Designing a nanobody against a (2Fe-2S)-binding protein

This site on a (2Fe-2S)-binding protein from a Deltaproteobacteria bacterium posed a problem of mixed chemistry. Across a helix and nearby loops, greasy side chains lay beside amides, a glutamate and exposed backbone. Covering greasy groups is generally favorable, but polar groups that lose their water need new partners.

Target sequence: MPVRFHFPDGQECEVESYSQLNLLAHAQIAERSVQSRCGGHRECGTCRVRIESGKVNEPSAEELELLHRAGAAPGMRLACQVFPESADPAGQPVVVRVPGEKFVDARGKSRR

Starting nanobody: EVQLVESGGGLVQAGGSLRLSCAASGSISSSFIQRWYRQAPGKQRELVASITSDGIKKYVDSVKGRFTISRDNAENTLYLQMNSLKPEDTAVYYCWDLNLNGGNKQYWGQGTQVTVSS

This is the structural model for those sequences.
Amino acid sequence: MPVRFHFPDGQECEVESYSQLNLLAHAQIAERSVQSRCGGHRECGTCRVRIESGKVNEPSAEELELLHRAGAAPGMRLACQVFPESADPAGQPVVVRVPGEKFVDARGKSRR
Amino acid sequence: EVQLVESGGGLVQAGGSLRLSCAASGSISSSFIQRWYRQAPGKQRELVASITSDGIKKYVDSVKGRFTISRDNAENTLYLQMNSLKPEDTAVYYCWDLNLNGGNKQYWGQGTQVTVSS
Repeated sequence: MPVRFHFPDGQECEVESYSQLNLLAHAQIAERSVQSRCGGHRECGTCRVRIESGKVNEPSAEELELLHRAGAAPGMRLACQVFPESADPAGQPVVVRVPGEKFVDARGKSRR
Repeated sequence: EVQLVESGGGLVQAGGSLRLSCAASGSISSSFIQRWYRQAPGKQRELVASITSDGIKKYVDSVKGRFTISRDNAENTLYLQMNSLKPEDTAVYYCWDLNLNGGNKQYWGQGTQVTVSS
């Protein structure tokens, strides 16, 4: 089961899935980048992606709070907090859409 | 925080051998994938060799059978043994580490020059 990225430039790439690694790391393995101002520490809210299909972990309360504080659109996830849930079978790939928008670091925003 | 330092580069005649080392310092305790990259003048940086934490090795076709990636877990050091060197292997060689600590971070070394004379 691969992780498949769709980048805003129209490029696609696939990488072998690792349930131990977040999606930010999968992009790095594929030699592509996803923005992350804090380096994957669930602090900044800039590593937003959409999961179009495939099985991944449910968001934690902490992830949801950061997404809310960052003003993220509904349905977005933080790539640093998303891990593929491997079902051993040749199942559906985890399909990830990387937005083209550059996001502002949330580490200065008040809670609402 | 982790620092990676490459060493072992230099000038070598075609057909010769070199062994590159990449020593890690700082809190590098959970390397998941380690790689060697190289960049020749005027070229894009390219993957040379990769090793996973469970020991799976992969190589770019142009170096298969000539280069060997390995590591010494006790010394926390990554190696690249380069045999049967060719002038087209001339490049700056970089080590790269994808680490599970601190949110699955990648780290780059500063590079070591390898020059192969004909």

All structures and outcomes here were computed, and none was measured in an experiment. Residues are numbered sequentially along each chain, without an antibody numbering scheme.

1. The first variant combined F32Q and I33V in the binder's CDR1 loop with G103S in CDR3. F32 had rested against target Y18, Q20 and L21, and I33 against target I29, while G103's backbone hydrogen-bonded to target N22. With these in place, predicted binding fell sharply. No reliable pose emerged, and no single change could be blamed.

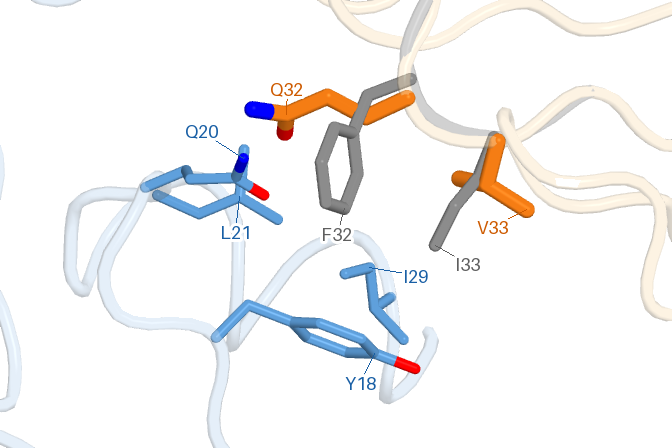
F32Q and I33V overlaid on the earlier pose near target Y18, L21 and I29, with old side chains gray, new ones orange and target residues blue. The close-ups each come from a single predicted structure, whose polar contacts are dashed; only those that persist from model to model count as bonds in the text.

2. F32L alone replaced the ring that lay against target Y18, Q20 and L21. The change seemed to hurt predicted binding badly, leaving the binder's placement uncertain. Leucine is also hydrophobic, so the ring's size or flat shape probably mattered.

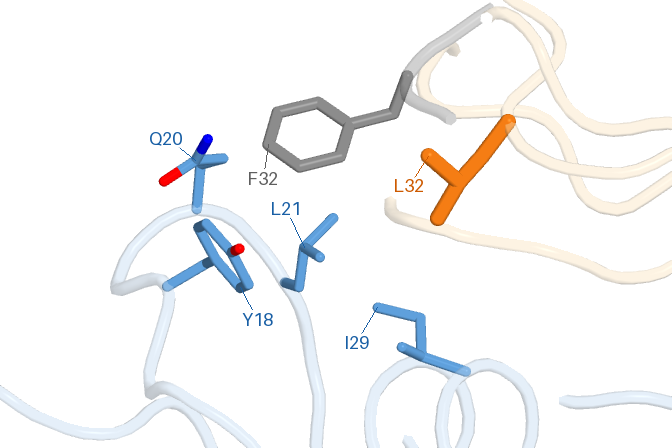
F32L beside target Y18, Q20, L21 and I29.

3. R35K in CDR1 came with G103R and Q106L in CDR3. R35 had touched target I29 and hydrogen-bonded to its backbone, G103 had bonded to target N22, and Q106 had met target Q28. Following these changes, the modelled complex was far less stable. Without a dependable structure, the cause stayed open.

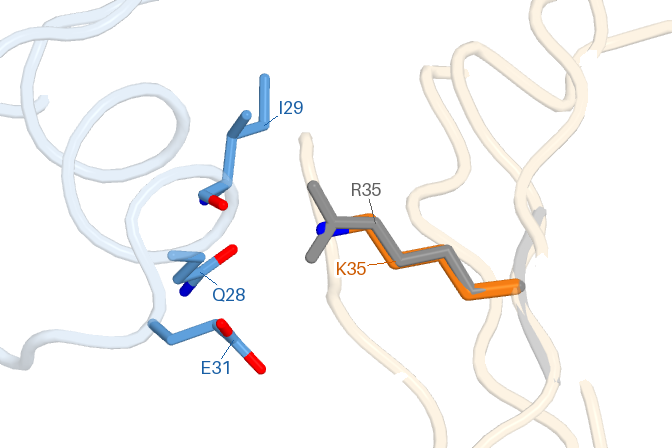
R35K overlaid on the earlier pose near target Q28, I29 and E31.

4. R35Y exchanged the arginine that reached the backbone of target I29 for an aromatic residue. For this binder, it greatly hindered predicted binding. No clear pose resulted, but tyrosine plausibly could not reproduce arginine's reach and hydrogen bonding.

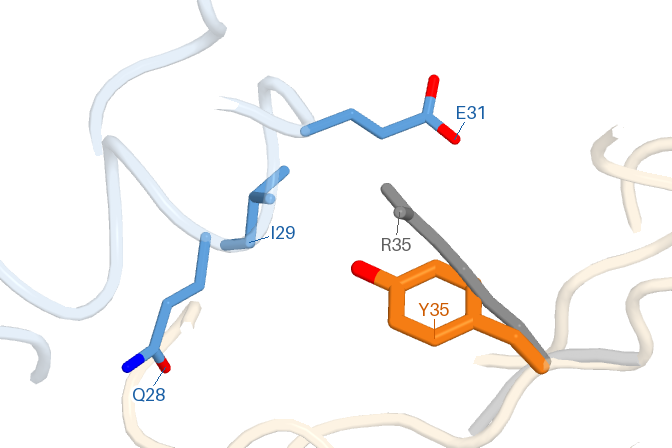
R35Y overlaid on the earlier pose near target Q28, I29 and E31.

5. L98D altered the CDR3 leucine nestled among target L21, A25 and I29. When it went into the binder, expected affinity dropped steeply. The new contacts were unresolved, though burying a charge among nonpolar groups was probably costly.

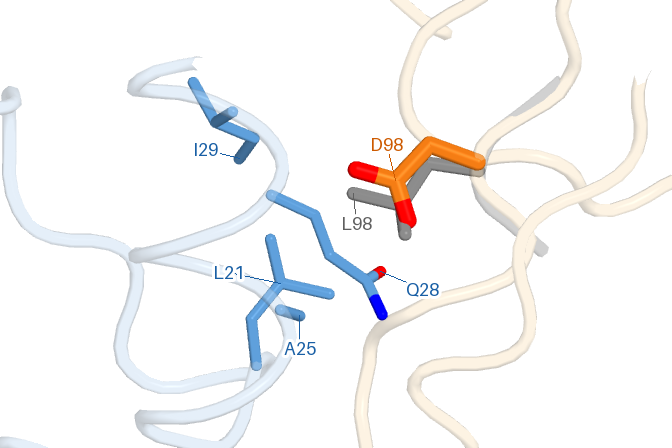
L98D overlaid on the earlier pose near target L21, A25 and I29.

6. R35L, L98Y and Q106S changed the residues facing the target's I29, its L21/A25/I29 patch and its Q28, respectively. Carrying them, the binder was predicted to attach far less firmly, with no settled pose. A lost hydrogen bond or crowding by tyrosine could have contributed.

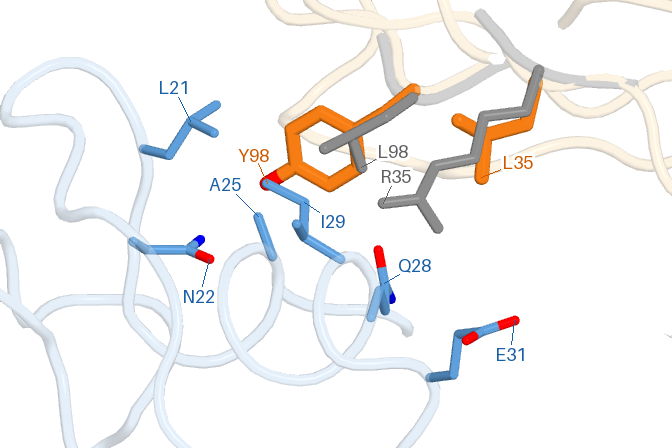
L98Y and R35L overlaid on the earlier pose near target L21, A25 and I29.

7. K58R in CDR2 joined W96T and Q106T in CDR3. K58 had grazed target E16, W96 had grazed target Q28, and Q106 had sat more closely against Q28. With these in place, computed binding fell a long way. There was no trustworthy pose to explain why.

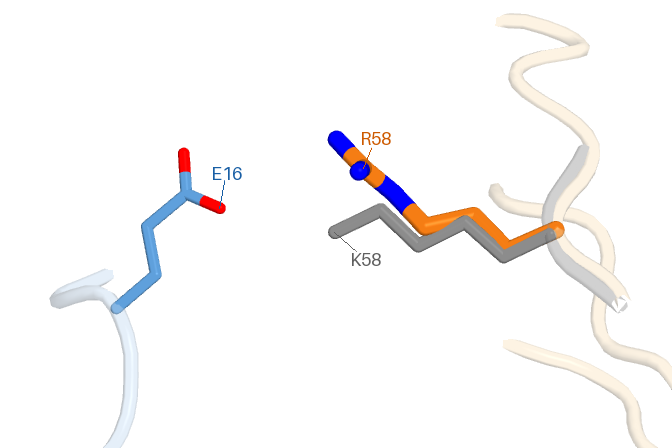
K58R overlaid on the earlier pose near target E16.

8. F32R, R35N and L98A replaced side chains that together covered target Y18, Q20, L21, A25 and I29. The combination appeared to damage predicted binding severely. Its geometry was uncertain, but reduced cover for the hydrophobic patch was a reasonable explanation.

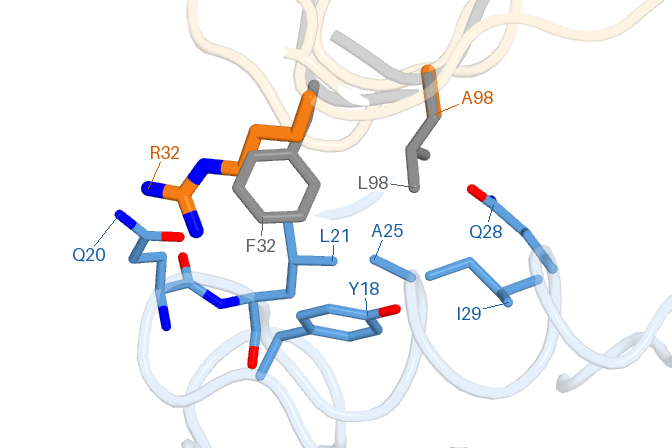
F32R and L98A overlaid on the earlier pose near target Y18, L21, A25 and I29.

9. R35Y and G103S, at residues bonded to target I29 and N22 respectively, accompanied N104G in CDR3. N104 had touched target L21 and hydrogen-bonded to N22's side chain and backbone. Following these changes, the complex was predicted to be much less stable and lacked a reliable pose. R35Y had been damaging alone, so this said little about the others.

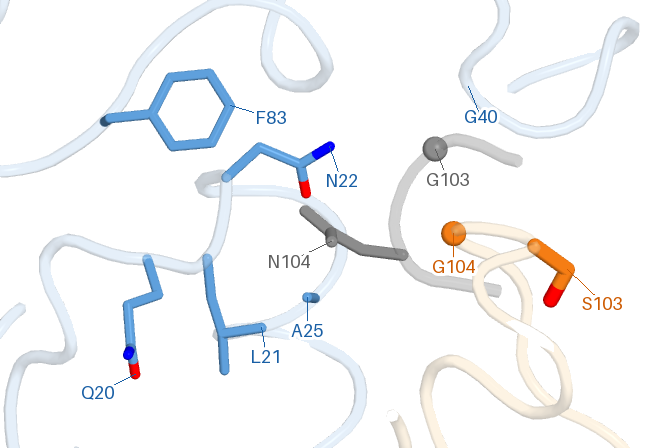
N104G and G103S overlaid on the earlier pose near target L21, N22 and G40.

10. I33M came with T52I and K57T in CDR2. I33 had contacted target I29, while the others had no consistent partner. For this binder, the set helped predicted binding, and all three changes entered the running best. M33 kept I29 and also reached target Y18, whereas I52 and T57 made no lasting contact. Methionine's length may have helped, but it was not tested alone.

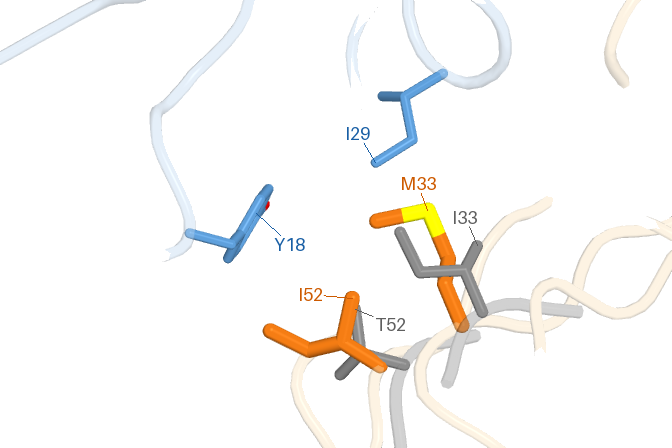
I33M and T52I with target Y18 and I29.

11. R35I and L98M were combined with L100W in CDR3. R35 had bonded to target I29, L98 had covered the hydrophobic patch, and L100 had brushed target Q20 and L21. When these went in, predicted affinity plunged. No credible pose emerged to help separate their effects.

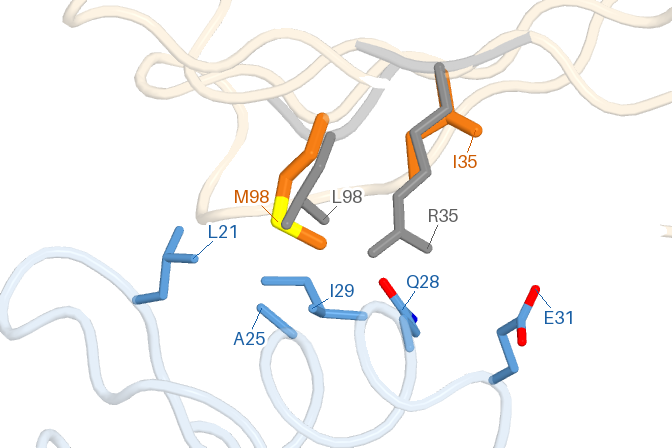
L98M and R35I overlaid on the earlier pose near target L21, A25 and I29.

12. L100N put an amide where leucine had skimmed target Q20 and L21. Carrying it, the binder was expected to attach about as firmly, and the change was not kept. N100 made the same light contacts, and binder I52 settled against target Y18. Position 100 apparently contributed little in this pose.

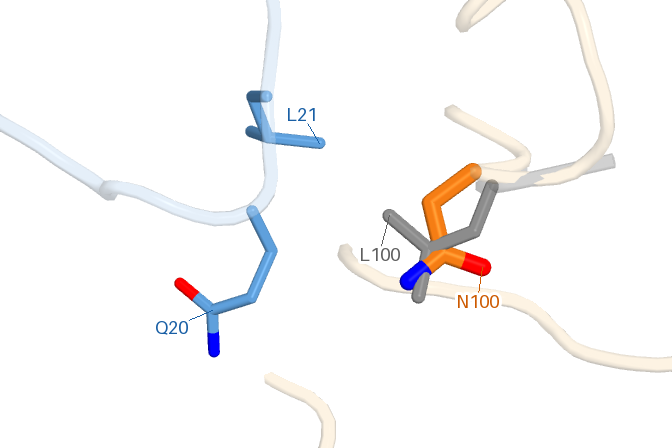
L100N beside target Q20 and L21.

13. L98G, L100P and G103A all altered CDR3. L98 had covered target L21, A25 and I29, L100 had grazed target Q20 and L21, and G103 lay lightly against target N22 and G40. With these in place, modelled binding fell heavily. G98 only brushed L21 and A25, A103 brushed G40, and P100 had no stable partner. The binder shifted, gaining some contacts but losing the hydrogen bonds from R35 to target I29 and from framework Y37 to target E31. Lost packing and an altered loop shape were both plausible causes.

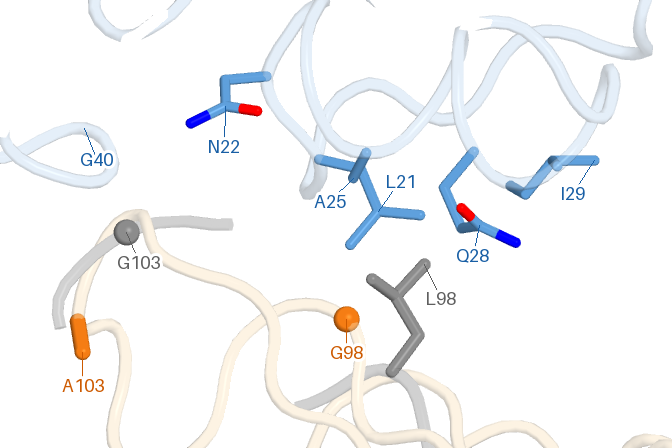
L98G and G103A with target L21, N22, A25, I29 and G40.

14. Q106N shortened the side chain lying against target Q28 by one carbon. The change seemed to hurt predicted binding, even though N106 hydrogen-bonded to Q28. That bond perhaps failed to repay the loss of glutamine's packing.

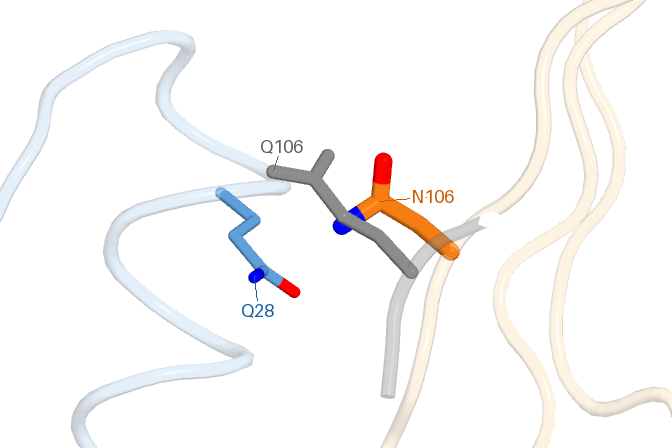
Q106N beside target Q28.

15. N104G, now alone, removed a side chain that rested on target N22 and A25 in the running best. Following this change, the modelled complex was more stable, and N104G was carried forward. G104 only skimmed the target, but the binder moved. F32 gained target I29, framework L47 met target E31, and R35 switched its hydrogen bond from the backbone of I29 to that of Q28. Meanwhile F32 left target Q20 and M33 left target Y18. Glycine probably made room for a better overall fit.

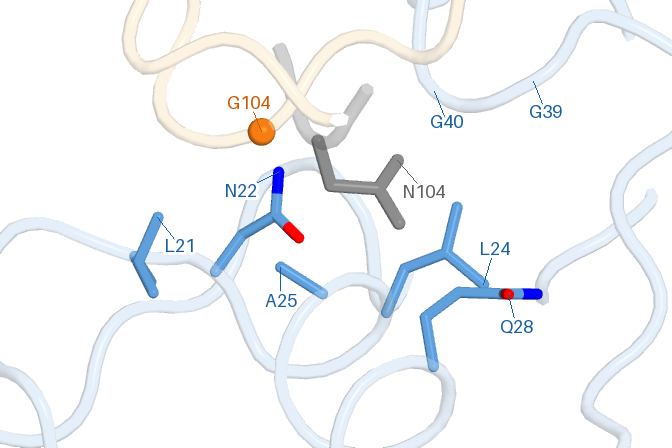
N104G with target L21, N22, A25 and G39.

16. G103E added an acidic side chain where glycine's backbone hydrogen-bonded to both the backbone and side chain of target N22. For this binder, it strongly hindered predicted binding. E103 kept only a glancing contact with N22, and binder L47 lost target E31. The close backbone approach may have required glycine's small size or flexibility.

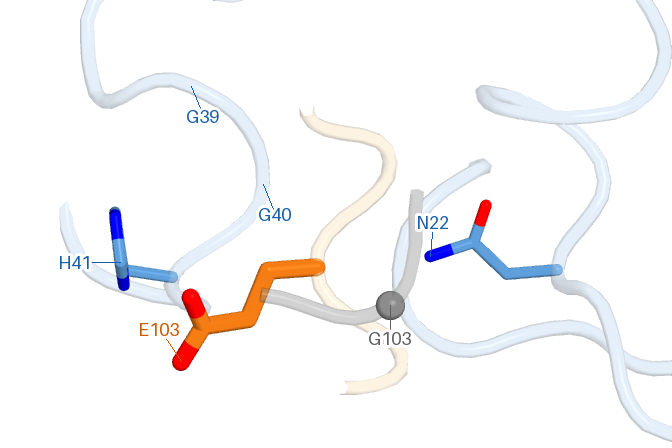
G103E near target N22, G39, G40 and H41, with the old binder overlaid on the new pose.

17. G104L added bulk where glycine had lightly touched target L21, N22, A25 and G39. When it went in, computed affinity dropped sharply. L104 pressed against N22 and A25, but the binder shifted: R35 returned to target I29, Y37 regained its bond to target E31, and the contacts newly made by F32 and L47 vanished. Like asparagine, leucine seemed to block the fit that glycine allowed.

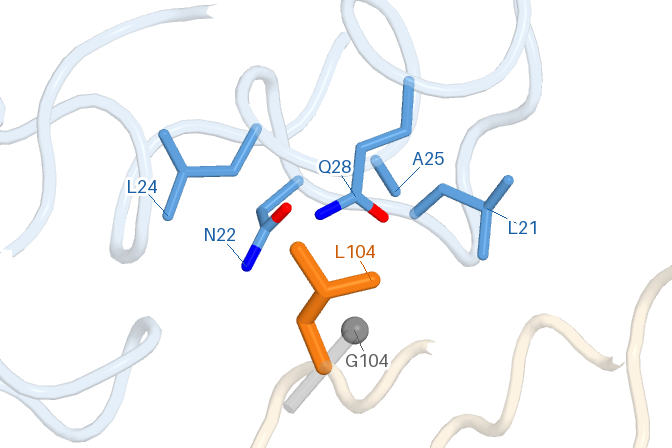
G104L with target L21, N22, A25 and Q28.

18. F32D came with L100V and Y107K in CDR3. F32 had covered target Y18, L21 and I29, L100 now leaned on L21, and Y107 lay against target H41. Carrying these changes, the binder was predicted to attach much less firmly. In a different pose, D32 met L21, V100 met target L24 and A25, and K107 had no regular partner. Trading aromatic rings for charges probably contributed.

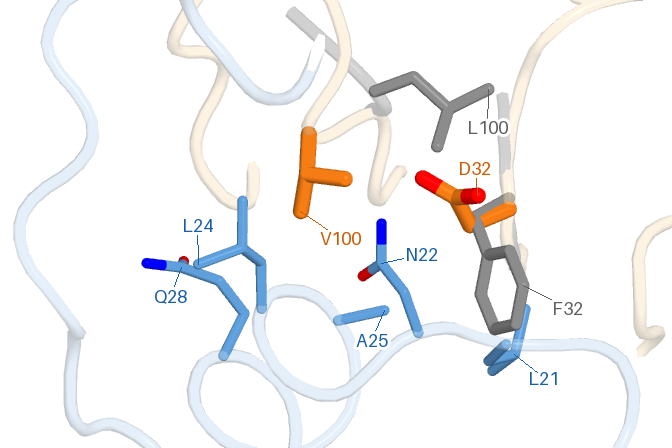
L100V and F32D near target L21, L24 and A25, with the old binder overlaid on the new pose.

The overall best was variant 15, which carried I33M, T52I, K57T and N104G and was predicted to bind far better than the starting nanobody.

Its sequence: EVQLVESGGGLVQAGGSLRLSCAASGSISSSFMQRWYRQAPGKQRELVASIISDGITKYVDSVKGRFTISRDNAENTLYLQMNSLKPEDTAVYYCWDLNLNGGGKQYWGQGTQVTVSS

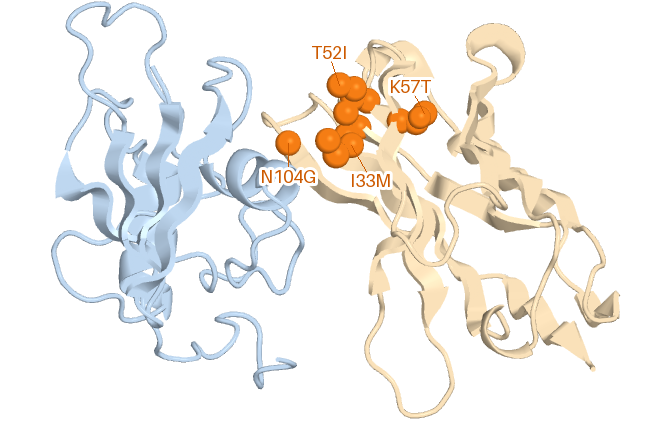
The whole final complex, with the target pale blue, the binder pale orange and side chains that differ from the start as orange spheres.

For this target, the predictions favored hydrophobic cover over Y18, L21, A25 and I29, supplied by an aromatic ring at binder position 32 and leucine at 98. Methionine suited position 33, although its benefit could not be separated from T52I and K57T. Around that patch, they favored long polar side chains: binder R35 hydrogen-bonding to target Q28, and binder Q106 lying against target Q28 and G39. The best model also paired binder K58 with target E31 in a salt bridge and set binder K105 and Y107 against target H41, though none of these was tested alone.

In CDR3, the predictions favored glycine at both 103 and 104, apparently letting the binder's backbone approach target N22. They argued against charge at 98 or 103, leucine at 32, tyrosine at 35, a shorter amide at 106 and bulk at 104, even when the new side chain made a contact of its own.